Q: A loop arginine stands out at this site, next to a short helix rich in acidic side chains. The target is a thioredoxin family protein from Pseudomonadota, and the binder is an antibody Fv.

The target sequence is: MNVRIIATHDCSHYRNLERELKDLAVVYEVLFVEDHPEIVERYSIRHSPSLVVDDEVVFRRQPTEDELRALFKRS

The starting heavy and light chains are: VH: EVTLKESGPALVKPTQTLTLTCTFSGFSLSTEGMSVGWIRQPPGKALEWLANIYWNDNKKYNPSLKNRLTISKDTSKNQVVLTMTNMDPVDTATYYCARGKGMRTSVWGQGTMVTVSS VL: DIQMTQSPSSLSASVGDRVTITCLASEDVFILLAWYQQKPGKAPKLLIYATSSLESGVPSRFSGSGSGTDYTLTISSLQPEDFATYYCQQSDRMLYTFGGGTKVEIK

Modelled complex:
């Protein structure tokens, strides 16, 4: 399972998303828009943070804790 | 130190094809995230983007000029070549090449003036 | 095709003034907006990328802000060396469009 947070450097919300994924024991990486224009084009990113799982954009906003739990704990 | 230098003819006749070469140093266009682009500026007018070529050989062109432009690279020579077909006097401009890194078009060549005239 | 409307086209200001230049995009460019400074006879110089990220070596009196379609470059205290033309540039979907430029003249 490939989990990516897409964020801007100035966004403070992605750090909360990191913390929540760590609490769920989810392995992830952070990709910054400023360094990766190709990811903005590929995923049509319009919001920071955005969450990508297995090459599909699952959230185009900061997800709630309950949404993350539903996504990652149901398996 | 990153540098770029444009080379090509100073004078082109209408209908001819312009070929410009960007020779650069201080970086490799095979490095992930790197790109080289071409931008022109008619005398006294605004900047106009022409094309970019990326480290992974992705190419992007100004849609209004797309049918006239071809961009290519030779990574072993540290060169990028732009061709522009069917030149017209309105294409008279200074032509720049520039290095992109991510979204940053951070280092520009000095530019070369191309005049299109009979 | 995203069009960038830059305003004003020119302005005059005194050393020490706060100067504000705006760019309006014809559609949302997210934060993919850069600002360049160009002095006569020289290539453009990158000041700001991704709306607000300051390029290395650029003085802190330069700042950028905005979102969506509306973007602003601010010079907090104009200096004599800031006499130049300024351009915004969007890069959404890796297609680039420059604004028409703003010529800043010192009174």

How should I read the comparisons?

A: The structures and the effects on binding all come from computation, not measurement. Each candidate is made from the running best and compared with it. Binder residues are marked heavy or light, and numbering runs sequentially along each chain, without an antibody numbering scheme.

Q: The first candidate is light S52→K, in CDR-L2. What does the serine touch, and what does the substitution do?

A: The starting design has no reliable placement on the target, so the serine has no contacts to report. With lysine, predicted binding is stronger, and this becomes the running best. Light K52 lies against D10, in a target loop, and forms a salt bridge with it. A long, positive side chain probably helps locate the antibody by pairing with that carboxylate.

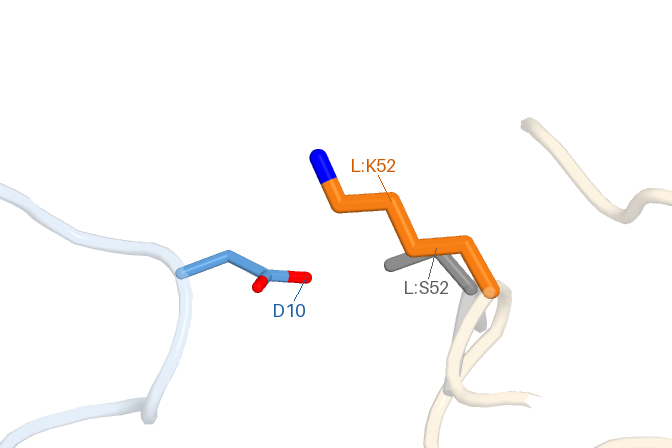
Light S52→K is shown with the old side chain in gray, the new one in orange and target D10 in blue. Throughout, dashed lines are the polar contacts of just the one model drawn; the description keeps to bonds found in a majority of the models.

Q: What about light A50→H together with light S53→R, in the same loop?

A: Light A50 rests against target E34, while light S53 has no consistent partner. The pair ranks far worse and is dropped. The model no longer settles on a binding position. Histidine may be too bulky for the space beside E34, but either substitution could be responsible.

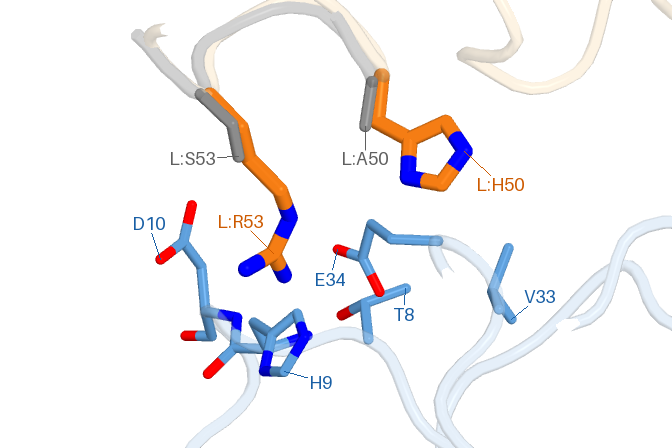
Light A50→H and S53→R are overlaid on the earlier design's pose, near target T8, H9, D10, V33 and E34.

Q: How does light I31→L fare in CDR-L1?

A: The isoleucine touches target T8. Computed binding goes down sharply with leucine, so isoleucine stays. No dependable complex emerges. The two residues are equal in size and similarly hydrophobic, which suggests that shape matters here: isoleucine branches next to the backbone, and leucine one carbon farther out.

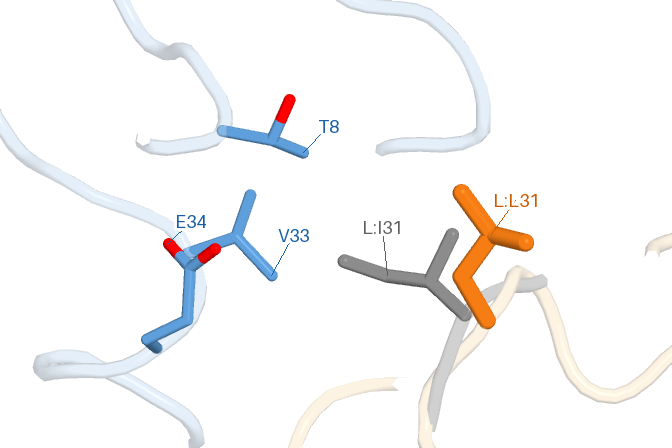
Light I31→L is placed on the earlier design's pose beside target T8, V33 and E34.

Q: What happens with light M94→D, in CDR-L3?

A: Methionine lies across P37, E38 and E41 on the target helix. Predicted binding is much weaker with aspartate, and the substitution is discarded. The placement becomes uncertain. Aspartate likely gives up methionine's reach and nonpolar surface while bringing a negative charge toward the glutamates.

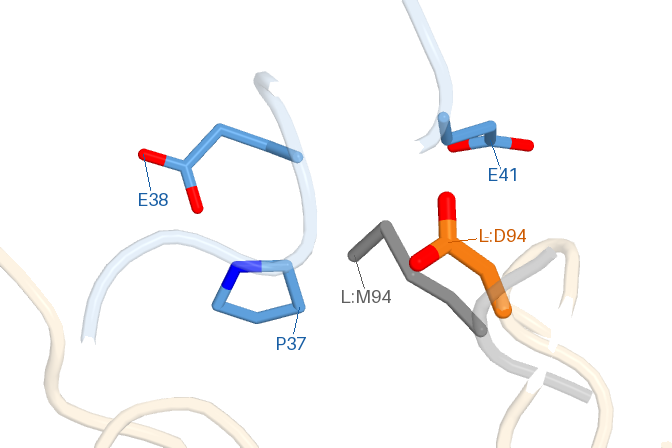
Light M94→D is superimposed on the earlier design's pose with target P37, E38 and E41.

Q: And light D28→Q combined with light V29→S?

A: Both original CDR-L1 residues only graze target R46. This candidate ranks far worse, leaving the running best unchanged. It has no trustworthy pose, and such faint contacts do not explain so large a loss. Removing a negative charge near the arginine could matter, as could losing a valine that may support the loop.

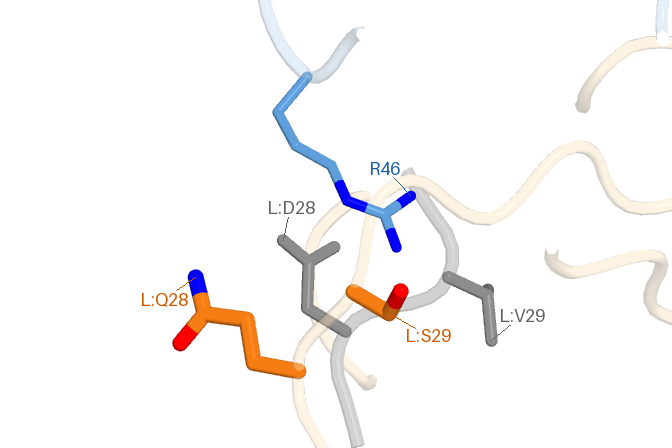
Light D28→Q and V29→S appear on the earlier design's pose next to target R46.

Q: In CDR-H3, what does heavy M103→I do?

A: Methionine contacts target V33, E34 and P37, and its backbone hydrogen bonds to the backbone of E34. Computed binding goes up, and isoleucine joins light K52 in the running best. Heavy I103 keeps the hydrogen bond and the packing against E34 and P37, but no longer packs against V33. The contacts alone do not explain the gain. A less flexible side chain may help hold the backbone in its bonding position.

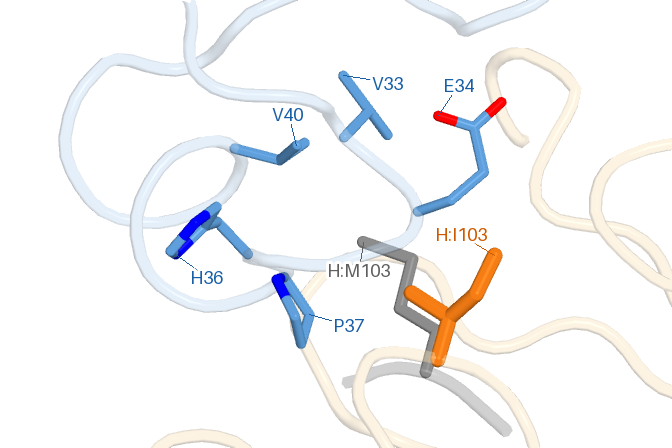
Heavy M103→I is shown with target V33, E34, H36, P37 and V40.

Q: What comes of light F30→E?

A: This CDR-L1 phenylalanine nestles against V33 of the target helix and I45, R46 and H47 of the following loop. Glutamate makes predicted binding far weaker, so the ring is retained. The variant cannot be placed with confidence. Although glutamate could in principle pair with R46, the patch seems to need a broad nonpolar surface.

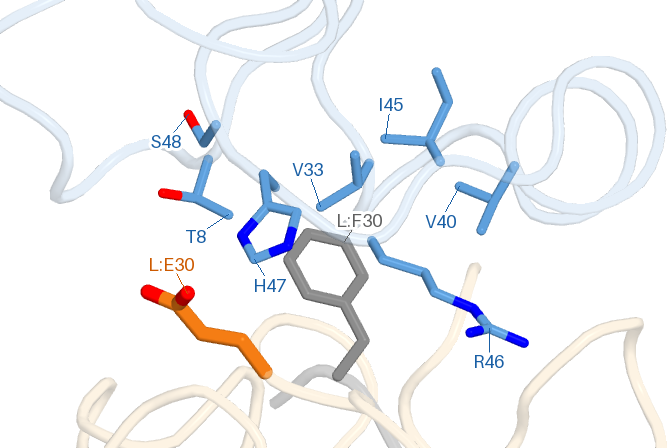
Light F30→E is shown among target residues including V33, I45, R46 and H47.

Q: How does light S53→H compare, on its own?

A: In the running best, this serine just brushes target D10. The candidate ranks worse and is not kept. Histidine does form a hydrogen bond to D10, so the contacts do not account for the decline. The cost of fitting a larger group and stripping water from it may outweigh the new bond.

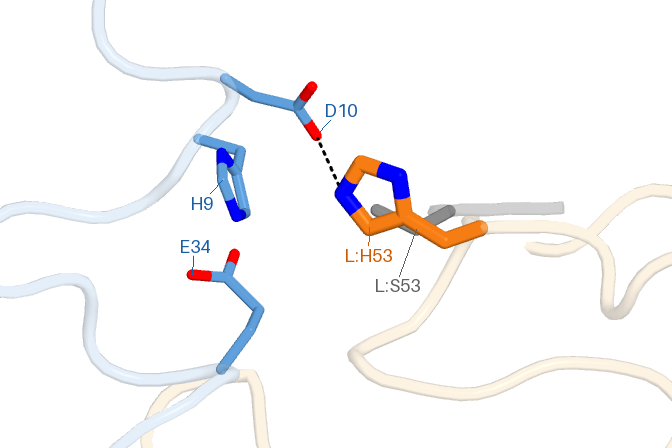
Light S53→H is drawn beside target H9, D10 and E34.

Q: Suppose heavy G102→T is paired with light K52→A?

A: The CDR-H3 glycine skims target E34, D35 and P37, and the lysine rests on target D10. Computed binding goes down steeply, and neither substitution carries forward. No convincing pose remains. Alanine cannot supply lysine's charge, and threonine may crowd the helix or strain a turn that suits glycine, but their effects cannot be separated.

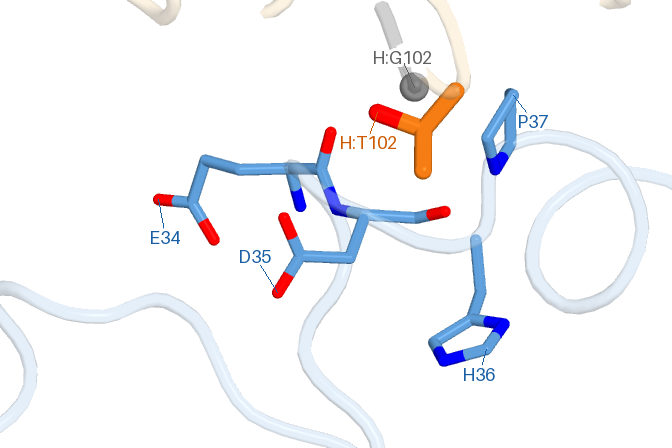
Heavy G102→T is overlaid on the earlier design's pose by target E34, D35, H36 and P37.

Q: What is the effect of heavy K60→Q, in CDR-H2?

A: The lysine makes a salt bridge with target E41. With glutamine the design ranks far worse, so the running best stands. Glutamine finds no lasting contact with the target. Since it is polar but neutral and somewhat shorter, the lost charge pairing is the likely cause.

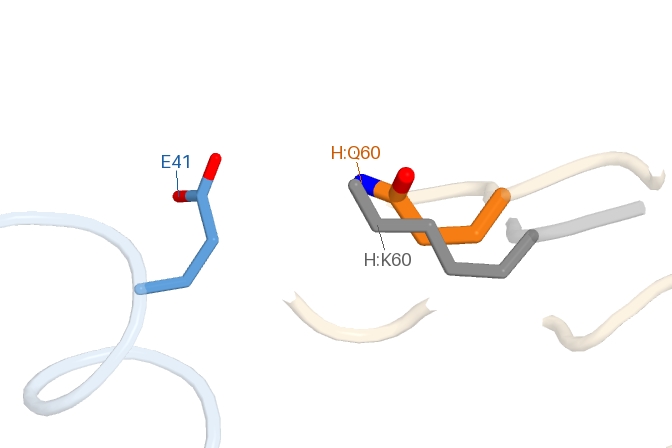
Heavy K60→Q is shown with target E41.

Q: And light L32→H, back in CDR-L1?

A: Leucine makes only glancing contact with target V33 and V40. Predicted binding is much weaker, and leucine stays. The model loses confidence in how the partners meet. A polar ring may sit poorly beside those valines, or the leucine may help shape its own loop.

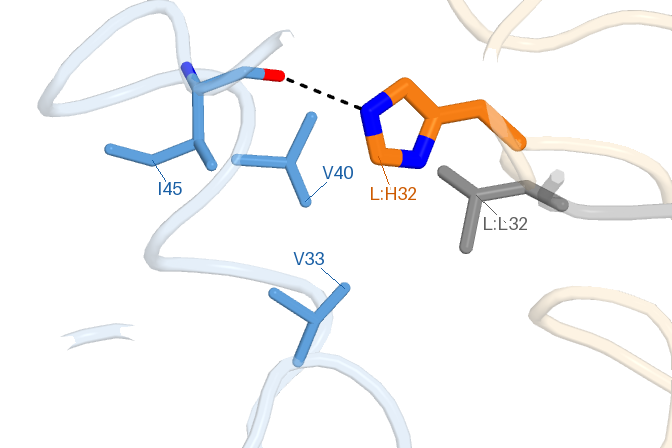
Light L32→H is drawn near target V33, V40 and I45.

Q: What does light F30→Q give?

A: It replaces the same ring that lies against target V33, I45, R46 and H47. Computed binding again goes far down, and phenylalanine is kept. There is no reliable pose. Neutral glutamine fares poorly just as glutamate does, which points to loss of the ring more than to an unwanted charge.

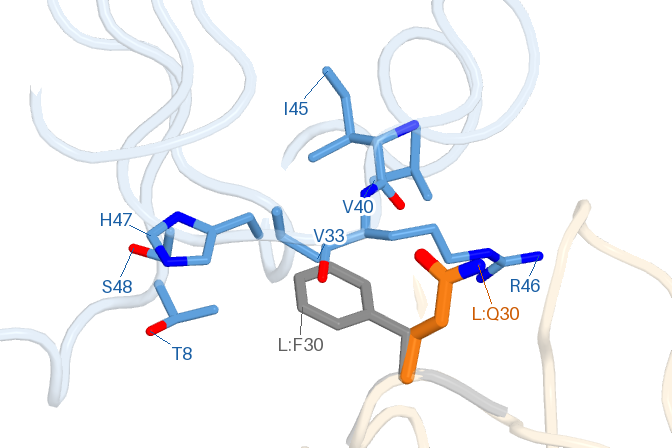
Light F30→Q is set on the earlier design's pose, with target residues including V33, I45, R46 and H47.

Q: How about heavy K60→R with light T51→I?

A: The lysine pairs with target E41, while the CDR-L2 threonine has no persistent target contact. This candidate ranks better, and both substitutions enter the running best. Heavy R60 preserves the salt bridge, and light I51 still has no regular partner on the target. Elsewhere, light I31 gains packing against target V33 and E34. Arginine may offer better geometry for the charge pair, or isoleucine may adjust the neighboring light chain loops. Neither can take the credit alone.

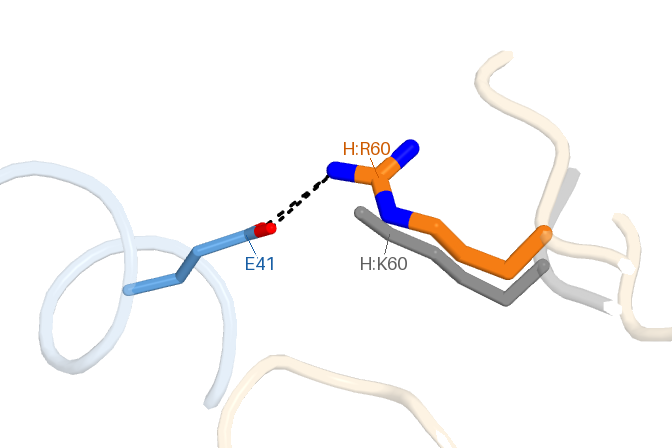
Heavy K60→R is drawn beside target E41.

Q: What happens with light M94→F?

A: Methionine spans target P37, E38 and E41. Phenylalanine leaves predicted binding far weaker and is not adopted. The complex has no well-defined arrangement. Taken with the aspartate result, this suggests that hydrophobicity is not enough, and that a slender, flexible chain fits this stretch of helix.

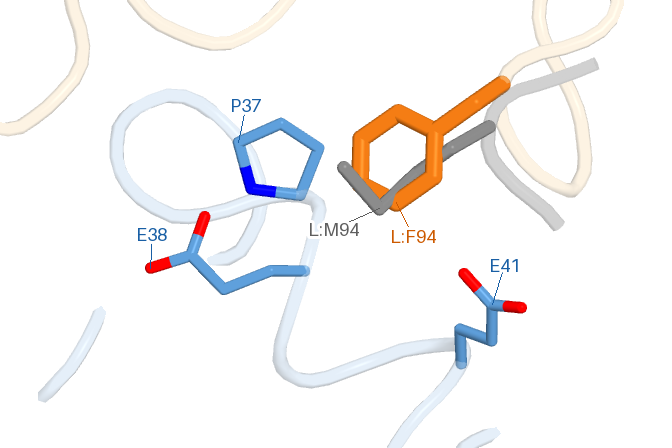
Light M94→F is shown with target P37, E38 and E41.

Q: And heavy I103→L together with light L32→G?

A: Heavy I103 has its backbone hydrogen bond to target E34 and sits against E34 and P37. Light L32 lightly touches target V33 and V40. The pair ranks far worse and is set aside. Heavy L103 keeps the same contacts, whereas light G32 has no stable ones. Light D28 gains a salt bridge with target R46, but light F30 loses its packing against target H47, and light I31 against target E34. Glycine may loosen CDR-L1, which would fit a shaping role for light L32, though the heavy chain substitution may also contribute.

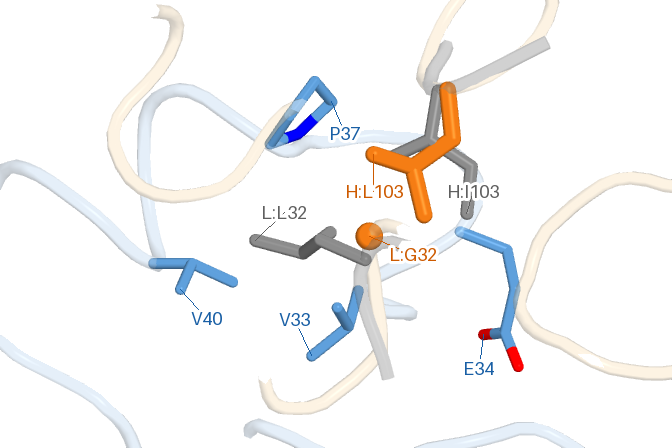
Heavy I103→L and light L32→G are shown with target V33, E34, P37 and V40.

Q: Which design is best overall?

A: It is the one carrying heavy K60→R, heavy M103→I, light T51→I and light S52→K. It ranks far better than the start, and its predicted interface is moderately confident.

Its sequences are: VH: EVTLKESGPALVKPTQTLTLTCTFSGFSLSTEGMSVGWIRQPPGKALEWLANIYWNDNKRYNPSLKNRLTISKDTSKNQVVLTMTNMDPVDTATYYCARGKGIRTSVWGQGTMVTVSS VL: DIQMTQSPSSLSASVGDRVTITCLASEDVFILLAWYQQKPGKAPKLLIYAIKSLESGVPSRFSGSGSGTDYTLTISSLQPEDFATYYCQQSDRMLYTFGGGTKVEIK

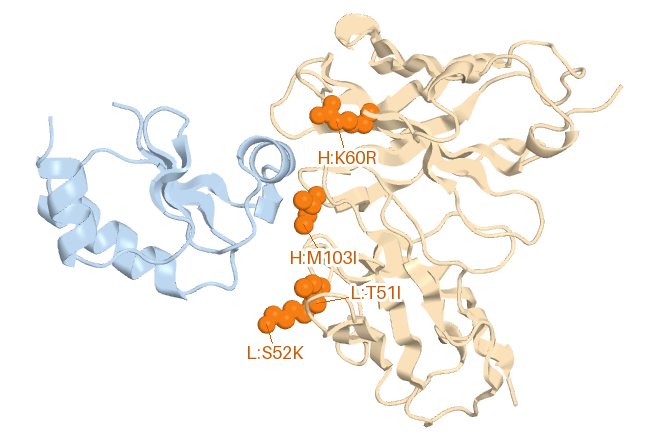
The whole final complex is shown with the target in pale blue, the binder in pale orange and side chains that differ from the start as orange spheres.

Q: What does this target want from a binder?

A: The predictions favor nonpolar side chains of particular shapes along the target helix and its neighboring loops. These are an aromatic ring at light 30 against V33, I45, R46 and H47, isoleucine at light 31 against T8, V33 and E34, and flexible methionine at light 94 across P37, E38 and E41. Isoleucine suits heavy 103, where the backbone bonds to target E34.

Around that core they favor complementary charges: light K52 for target D10, and a positive residue at heavy 60 for target E41. Light D92 also pairs with target R46. Like charges remain close between heavy E32 and target E38, and between light R93 and target R46, but no candidate tests these three binder positions.

The predictions disfavor polar replacements for light F30 or L32, aspartate or a rigid ring at light 94, neutral glutamine at heavy 60, and histidine at light 53. Even a shifted branch at light 31 is costly, and an added hydrogen bond or salt bridge does not by itself mean stronger predicted binding.